Editing a nanobody against a CdiI immunity domain protein

The target is a CdiI immunity protein domain-containing protein from Methylocystis sp., and the sequence used may be just one domain of it. The binder is a 117-residue nanobody (VHH), numbered sequentially along its chain.

Target sequence: MPAPKPTPEFKSIVGVFCPYADEVYSSAEEMVDAGWQTLLESQLETAKAYIEELVSGKYSEEELRDVWRASNANVSPFRGAEGSCTEFLEFIRSRYDKFERSWESDE

Starting binder: EVQLVESGGGLVQPGGSLRLSCVGSGRSLSKYNFGWYRQAPGQEPEFLARIFVSGRPQYADSVKGRFTISRDLAKSTVYLQMDYLKPEDTAVYYCNADHVFSDDDAWGQGTQVTVSS

Folding the sequences together gives this model.
């Protein structure tokens, strides 16, 4: 069964993944955090919930790769390795708890 | 392009341990997934372990609990700690790097591990 199609919030996150990202970001964490930082505060829970659904255990690695391909990301950060798309999505989810939310400092 | 060099192979008795090293150069290792594979004569290559860019490891069932992959980004090195070695572990061991955003992937030349009394 195919995974749910990518949401606008998910597309915004993965939109930072492009061929020149290697020159812009010094680490995978920095790059993924930049993806989360493209979202408004009101979009964060929707994006988190979508990614949690993707990594829920219901979908195969190939189904998740199909989601990535449908997201319009400019590159696929996983090639051939079993579980690599699943692992990268889990990594994205894990950064939700850690990325810097600079807009919250205006209080 | 990243270039990889394995070392640390050798002759070891059954039950012994070895630590393989894979030193990378040319590019920062922080954006690569790394893997260890082995191949015995007349056999297909076998995946052993992978460390993702997140730092999380993945292991083949055949080596889980005996082999440990790790990395030291400051030293540009990936390791495979191999414990409780068996004659069946005899093979040439290769490290592999797979860049997360490009077609830049690389293989080392391999290091021989022989487990024999």
């Amino acid at each position: 069964m195919p995974a749910p199609k990518p949401t606008p919030e998910f597309k915004s996150i993965v939109g930072v993944f492009c061929p020149y990202a290697d020159e812009v970001y010094s680490s995978a964490e920095e790059m993924v955090d930049a993806g989360w930082q493209t979202l408004l505060e009101s979009q964060l829970e929707t994006a988190k919930a979508y990614i949690e659904e993707l990594v829920s255990g219901k979908y195969s690695e190939e189904e998740l790769r199909d989601v990535w391909r449908a997201s319009n990301a400019n590159v696929s950060p996983f090639r051939g390795a079993e579980g690599s798309c699943t692992e990268f999505l889990e990594f994205i989810r894990s950064r939700y708890d850690k990325f810097e939310r600079s807009w919250e400092s205006d209080e | 392009e990243v270039q990889l060099v394995e070392s640390g192979g050798g002759l070891v008795q059954p039950g012994g341990s070895l630590r393989l090293s894979c030193v990378g150069s040319g590019r920062s290792l922080s954006k690569y997934n790394f893997g260890w594979y082995r191949q015995a004569p007349g056999q297909e290559p076998e995946f052993l372990a992978r460390i993702f860019v997140s730092g999380r490891p993945q292991y083949a069932d055949s080596v889980k609990g005996r082999f440990t992959i790790s990395r030291d980004l400051a030293k540009s090195t990936v390791y495979l700690q191999m414990d409780y070695l068996k004659p069946e572990d005899t093979a040439v061991y290769y490290c592999n790097a797979d860049h997360v955003f490009s077609d830049d992937d690389a293989w080392g030349q391999g290091t021989q591990v022989t487990v024999s009394s």

The site spans helices and loops. The target's helices supply residues such as Asp22, Ala28, Met31, Glu87, Phe88 and Phe91, and its loops supply Pro19, Tyr25, Pro77 and Arg79, among others.

All structures and outcomes here come from computation, and none has been measured. Each trial edits the incumbent, the best design so far, and is compared with it. The first incumbent is the starting binder, which has no reliably predicted position on the target.

1. Q: What is the impact of p.Val53Ile, in CDR2, on binding strength? A: Predicted binding strength decreases, and valine stays. Isoleucine keeps the branched, nonpolar character and adds a carbon. Neither version docks convincingly, so there are no trustworthy contacts to explain the loss.

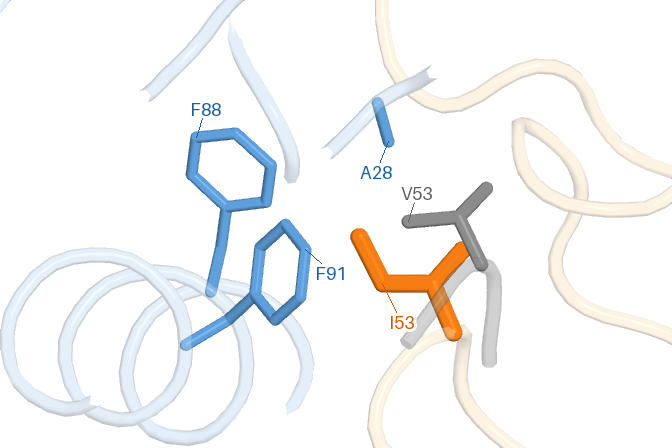
The binder's p.Val53Ile edit beside target Ala28, Phe88 and Phe91, with the old side chain gray, the new one orange and target residues blue. Throughout, dashed lines are the polar contacts of just the one model drawn; the text follows the consensus of the predictions, so the two can differ.

2. Q: Does p.Phe52Leu, in CDR2, make the binder stick better? A: No, it makes predicted binding worse, and the edit is dropped. A flat aromatic ring gives way to a smaller aliphatic group. The binder's placement is uncertain before and after, so the cause is unknown.

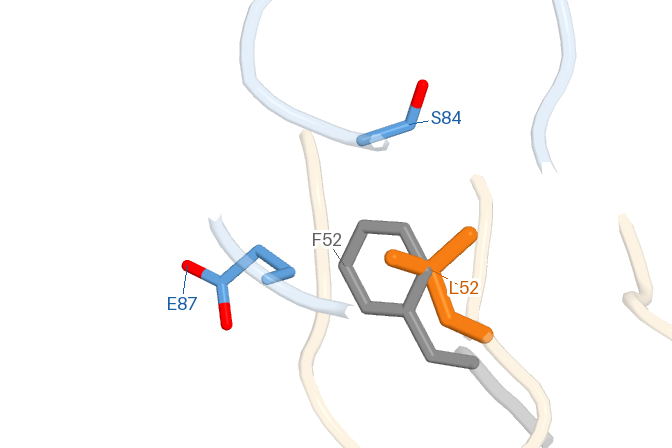
The binder's p.Phe52Leu edit with target Ser84 and Glu87.

3. Q: Would p.Lys31Arg in CDR1, together with p.Asp103Glu in CDR3, disrupt binding? A: Yes, modelled binding suffers, and neither edit is kept. Each preserves its charge while extending the side chain. With no dependable pose and both made at once, the loss cannot be assigned to either.

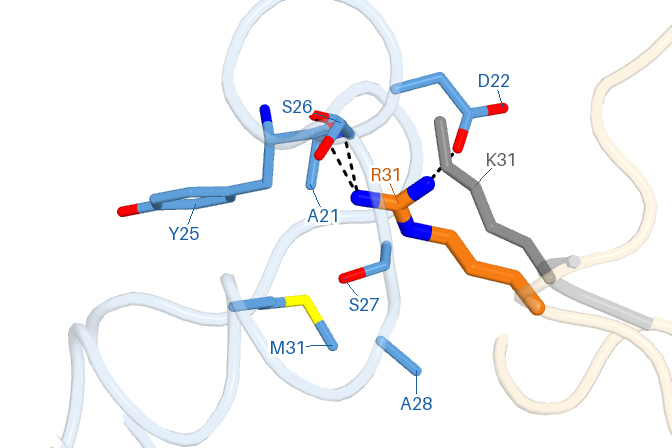
The binder's p.Lys31Arg edit near target Asp22, Tyr25, Ser27 and Met31.

4. Q: If I introduce p.Arg56Ile in CDR2, does binding go down? A: Yes, it is predicted to drop, so arginine remains. The edit replaces a long, positive side chain with a shorter, greasy one. The complex is still too uncertain to reveal a lost contact.

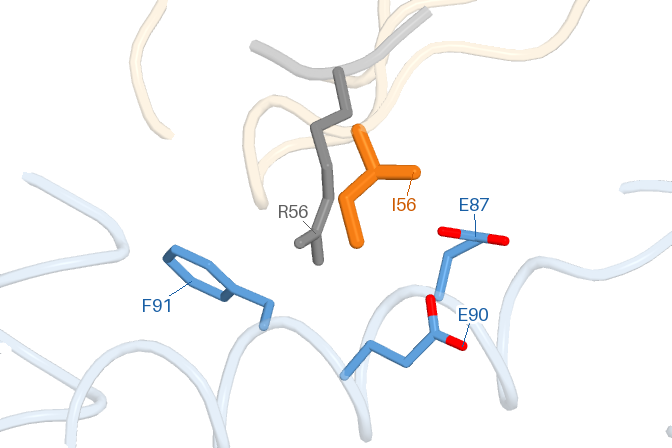
The binder's p.Arg56Ile edit with target Glu87, Glu90 and Phe91.

5. Q: With p.Arg56Leu at that same position, does the binder become less sticky? A: Yes, it is expected to be less sticky, and the incumbent stands. Leucine and isoleucine branch differently yet both lose ground, which suggests that arginine's charge or reach is useful against this acidic target. No settled pose is available to confirm that.

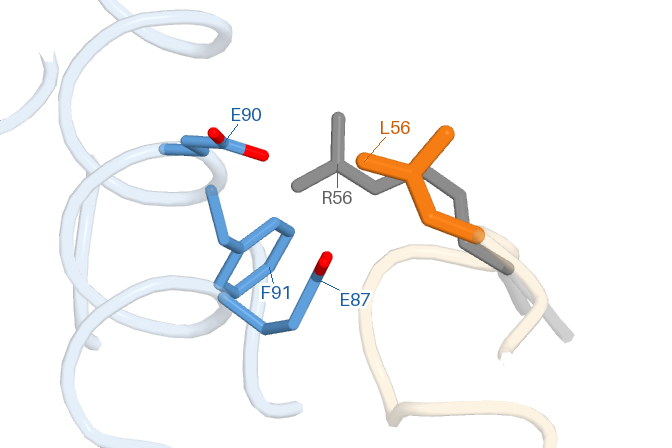
The binder's p.Arg56Leu edit with target Glu87, Glu90 and Phe91.

6. Q: How does p.Gln58Phe, in CDR2, affect binding strength? A: Predicted strength is about the same, and the edit is not adopted. Swapping a polar amide for an aromatic ring leaves the docking unresolved, so this says little about what the position prefers.

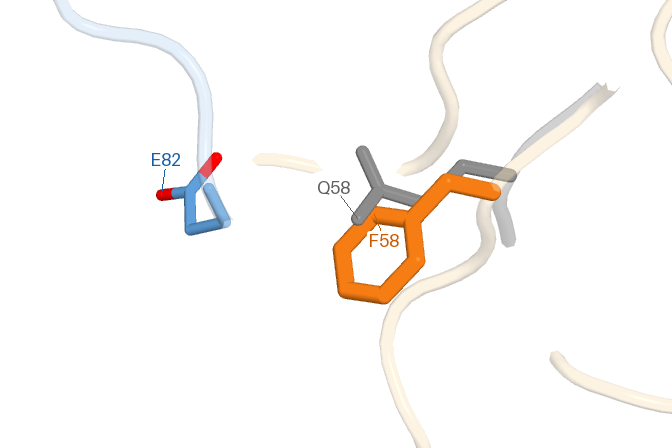
The binder's p.Gln58Phe edit with target Glu82.

7. Q: Does p.Phe101Leu, in CDR3, help the binder hold on? A: Yes, it improves predicted binding, and this design becomes the incumbent. The binder now takes up a credible position, with its Leu101 resting against the target's Phe17, Ala21, Asp22 and Met31. A plausible reading is that leucine fits this largely nonpolar patch more easily than a bulky, rigid ring.

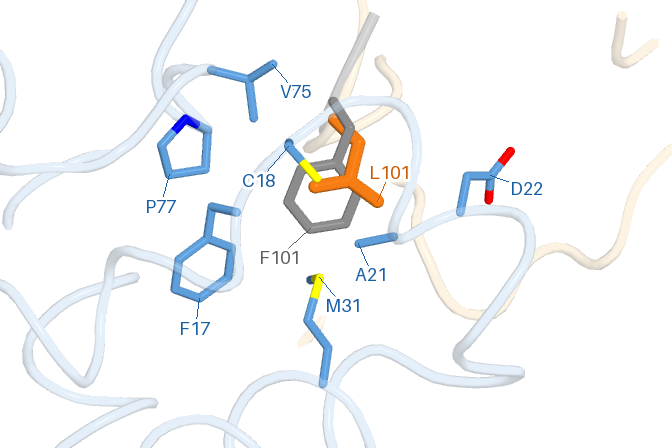
The binder's p.Phe101Leu edit among target Phe17, Ala21, Asp22 and Met31.

8. Q: Would p.Arg27Phe in CDR1, combined with p.Asp98Glu in CDR3, disrupt binding? A: Yes, predicted binding is badly disrupted, and the pair is discarded. In the incumbent, binder Arg27 forms a salt bridge with target Asp22, and binder Asp98 forms one with target Arg79. After the edits, the pose is no longer reliable. Phenylalanine cannot replace arginine's charge, whereas glutamate remains acidic, so position 27 is the likelier cause, though neither edit is tested alone.

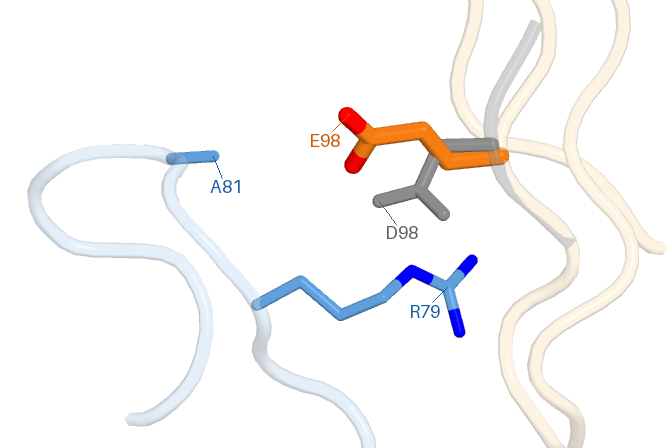
The binder's p.Asp98Glu edit with target Arg79 and Ala81.

9. Q: If I make p.Val100Leu in CDR3, does binding go down? A: No, it is predicted to go up, and leucine is carried forward. Binder Val100 leans on the target's Pro77, while the longer leucine also reaches the target's Ala28 and Phe88. The broader nonpolar contact seems to outweigh the loss of a salt bridge between binder Asp105 and target Arg79.

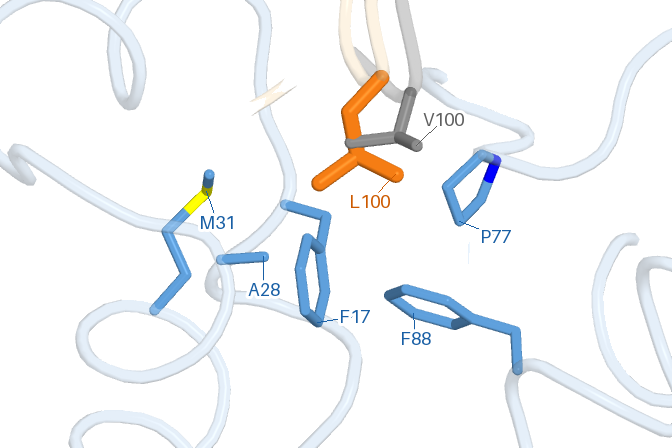
The binder's p.Val100Leu edit among target Ala28, Pro77 and Phe88.

10. Q: With p.Leu100Ile, does the binder become less sticky? A: No, it becomes stickier in the prediction, giving a new incumbent. Isoleucine keeps the target's Ala28 and Pro77 but lets go of Phe88. Meanwhile, target Arg79 regains its salt bridge with binder Asp105 and loses one with binder Asp103. These contacts do not clearly explain the gain. Branching nearer the backbone may suit the loop while still offering more bulk than valine.

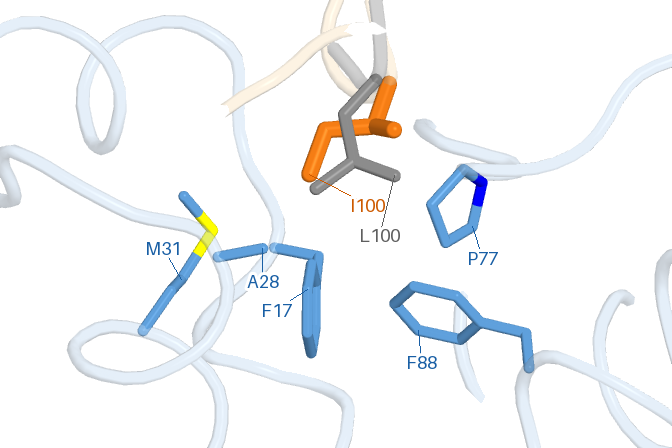
The binder's p.Leu100Ile edit among target Ala28, Pro77 and Phe88.

11. Q: What does p.Ser54Tyr, in CDR2, do to binding strength? A: Predicted strength decreases sharply, and serine stays. Binder Ser54 hydrogen-bonds to target Glu87 and lies against Phe91. Tyrosine retains both interactions and also presses on the target's Glu87 and Phe88, but its neighbours shift. Binder Arg50, Phe52 and Val53 lose contact with target Ala81, Glu87 and Phe88, respectively. Although binder Phe52 picks up target Ala81 and binder Lys31 picks up target Tyr25, the large ring probably unseats CDR2.

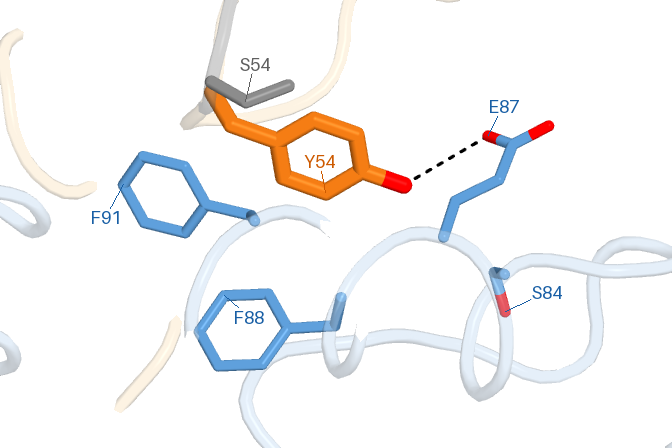
The binder's p.Ser54Tyr edit with target Glu87, Phe88 and Phe91.

12. Q: Do p.Lys31Phe in CDR1 and p.Asp98Glu in CDR3 together make the binder stick better? A: Yes, modelled binding improves, and both enter the incumbent. Binder Lys31 has a salt bridge to target Asp22, hydrogen bonds to the backbone of Asp22 and Tyr25, and contact with Ser26 and Ser27. Phenylalanine gives up the polar bonds and spreads across the target's Asp22, Tyr25, Ser27, Ala28 and Met31. Binder residue 98 lies against target Arg79 as either acid, and binder Leu101 gains target Pro19.

The ring's nonpolar packing may be the benefit, but the credit cannot be divided. The result does show that Glu98 can be accommodated, adding to the suspicion that losing Arg27 drives the outcome of trial 8.

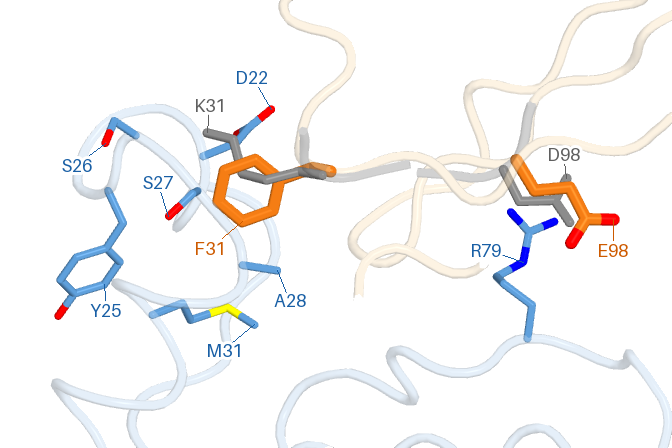
The binder's p.Lys31Phe and p.Asp98Glu edits with target Asp22, Tyr25, Ala28, Met31 and Arg79.

13. Q: Would p.Phe31Leu in CDR1, along with p.Leu101Val in CDR3, disrupt binding? A: Yes, predicted binding weakens, and both are set aside. Leucine at binder position 31 keeps most of the ring's partners but misses target Tyr25. Valine at 101 trades target Pro19 for Val75, and binder Ile100 gains target Met31. The smaller side chains may fill the surface less well, though either edit could be responsible.

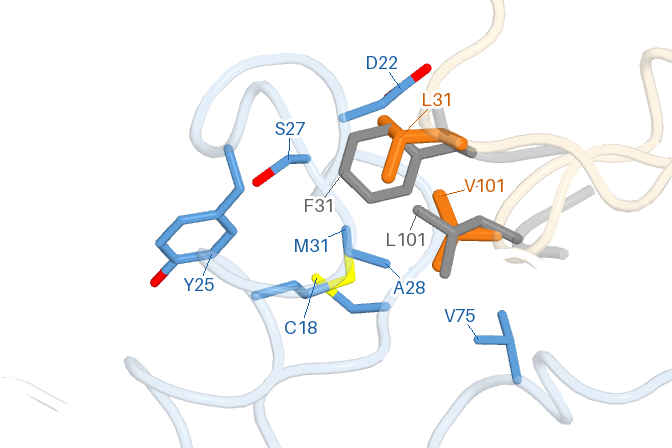
The binder's p.Phe31Leu and p.Leu101Val edits with target Asp22, Tyr25, Met31 and Val75.

14. Q: If I put p.Ile100Thr into CDR3, does binding go down? A: Yes, it drops steeply in the prediction, so isoleucine remains. Binder Ile100 sits against target Pro77, whereas threonine only grazes the target's Ser76, Pro77 and Phe88. Other contacts rearrange too: binder Phe31 exchanges target Tyr25 for Ala21, and binder Val53 leaves target Ala28. Threonine branches like isoleucine but is smaller and polar, suggesting that this spot needs nonpolar bulk as well as shape.

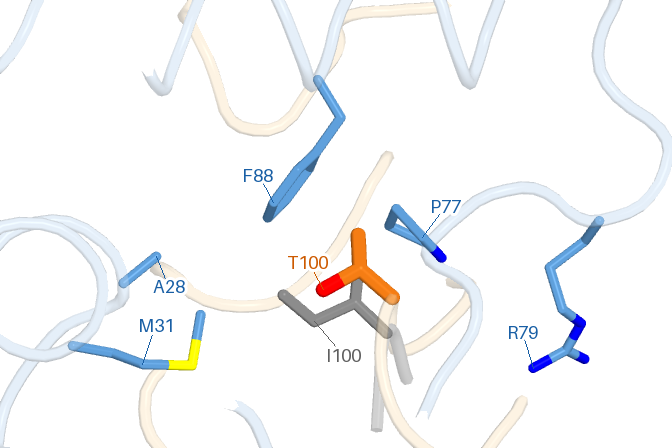
The binder's p.Ile100Thr edit among target Ala28, Pro77 and Phe88.

15. Q: With p.Ser54Asn in CDR2, does the binder become less sticky? A: Yes, it is expected to be far less sticky, and the edit is rejected. Asparagine keeps serine's contacts with target Glu87 and Phe91, and adds a hydrogen bond to the Glu87 backbone. However, binder Val53 loses target Ala28, binder Phe31 loses target Tyr25, and binder Ser30 moves its hydrogen bond from the backbone of target Ser26 to that of Ala28. As with tyrosine, a larger residue appears to gain locally while disturbing the wider fit.

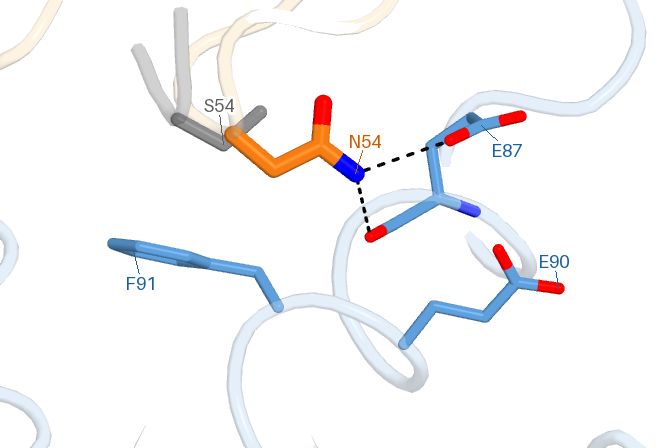
The binder's p.Ser54Asn edit with target Glu87, Glu90 and Phe91.

16. Q: What is the impact of p.Val53Lys, in CDR2, on binding strength? A: Computed strength decreases, and valine is retained. Binder Val53 nestles against the target's Ala28, Phe88 and Phe91. Lysine keeps only Phe91 and forms a salt bridge with target Glu29. In CDR1, binder Ser28 gains a hydrogen bond to target Asp22, but binder Arg27 loses its salt bridge there and binder Phe31 leaves target Tyr25. The new charge pair apparently cannot repay the lost packing and the shifted pose.

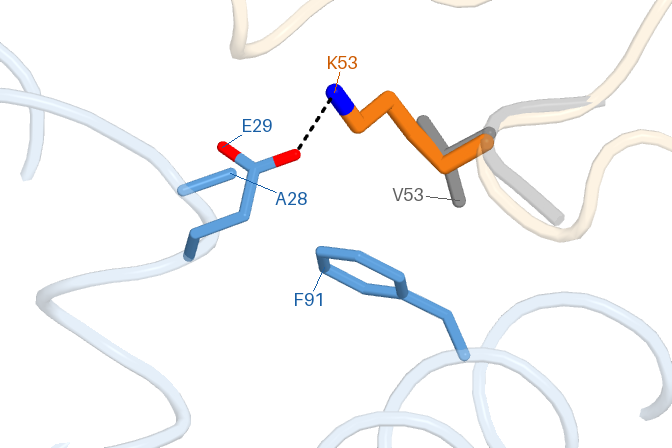
The binder's p.Val53Lys edit with target Ala28, Glu29 and Phe91, with the old binder laid onto the new pose.

17. Q: Does p.Val53His make the binder stick better? A: No, it makes predicted binding much worse, and the incumbent is unchanged. Histidine keeps valine's contacts with target Phe88 and Phe91 but not Ala28. Binder His99 also loses its hydrogen bond to target Asp22, binder Ser30 its bond to the target's Ser26 backbone, and binder Phe31 its contact with target Tyr25. Since isoleucine, lysine and histidine all fare worse than valine, the space here is probably tight.

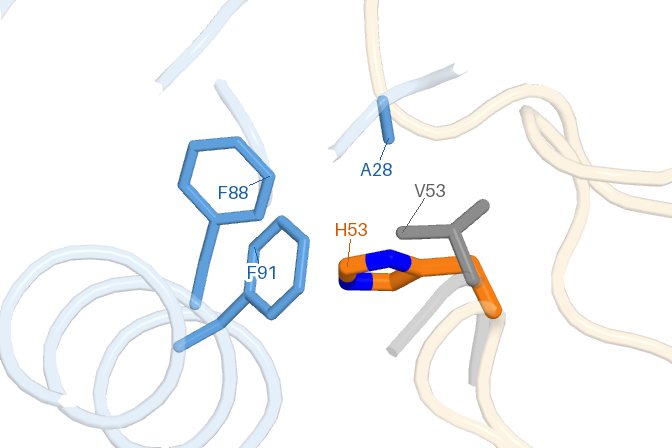
The binder's p.Val53His edit among target Ala28, Phe88 and Phe91.

The best design overall comes from trial 12. Relative to the start, it carries p.Lys31Phe, p.Asp98Glu, p.Val100Ile and p.Phe101Leu. It is predicted to bind far better, with a confidently modelled interface.

Final binder: EVQLVESGGGLVQPGGSLRLSCVGSGRSLSFYNFGWYRQAPGQEPEFLARIFVSGRPQYADSVKGRFTISRDLAKSTVYLQMDYLKPEDTAVYYCNAEHILSDDDAWGQGTQVTVSS

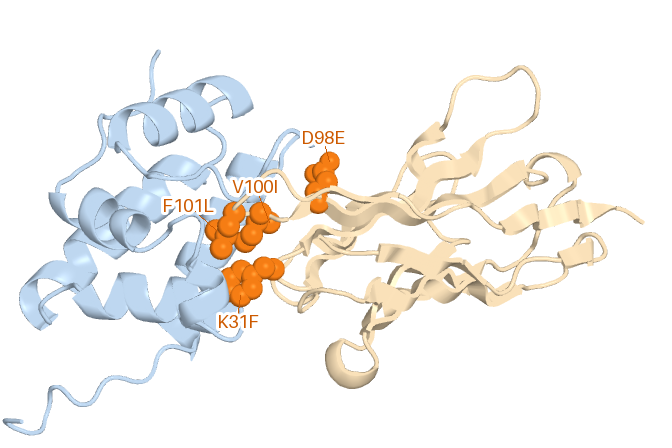
The whole final complex, with the target pale blue, the binder pale orange and the side chains that differ from the start as orange spheres.

Against this target, the predictions favor well-sized nonpolar side chains in CDR3. They prefer leucine at binder position 101, against the target's Pro19, Ala21, Asp22 and Met31, and isoleucine at 100, against its Pro77. In CDR1 they favor phenylalanine at 31, covering target Tyr25, Ala28 and Met31, although that edit is only tested alongside Glu98.

Polar contacts frame this core. Target Asp22 takes a salt bridge from binder Arg27 and a hydrogen bond from binder His99. Target Arg79 pairs with binder Asp105, lies against binder Glu98, and makes backbone hydrogen bonds with binder His99 and Ser102. In CDR2, the predictions favor a compact Val53 against the target's Phe88 and Phe91 and a small Ser54 bonded to its Glu87. More tentatively, they favor keeping binder Phe52 and Arg56, which both touch that glutamate.

The changes to avoid, on these predictions, are larger residues at binder positions 53 and 54, a small polar residue at 100, phenylalanine at 101, and probably removal of the charge at 27. An added hydrogen bond or salt bridge is not enough to improve predicted binding when the surrounding fit suffers.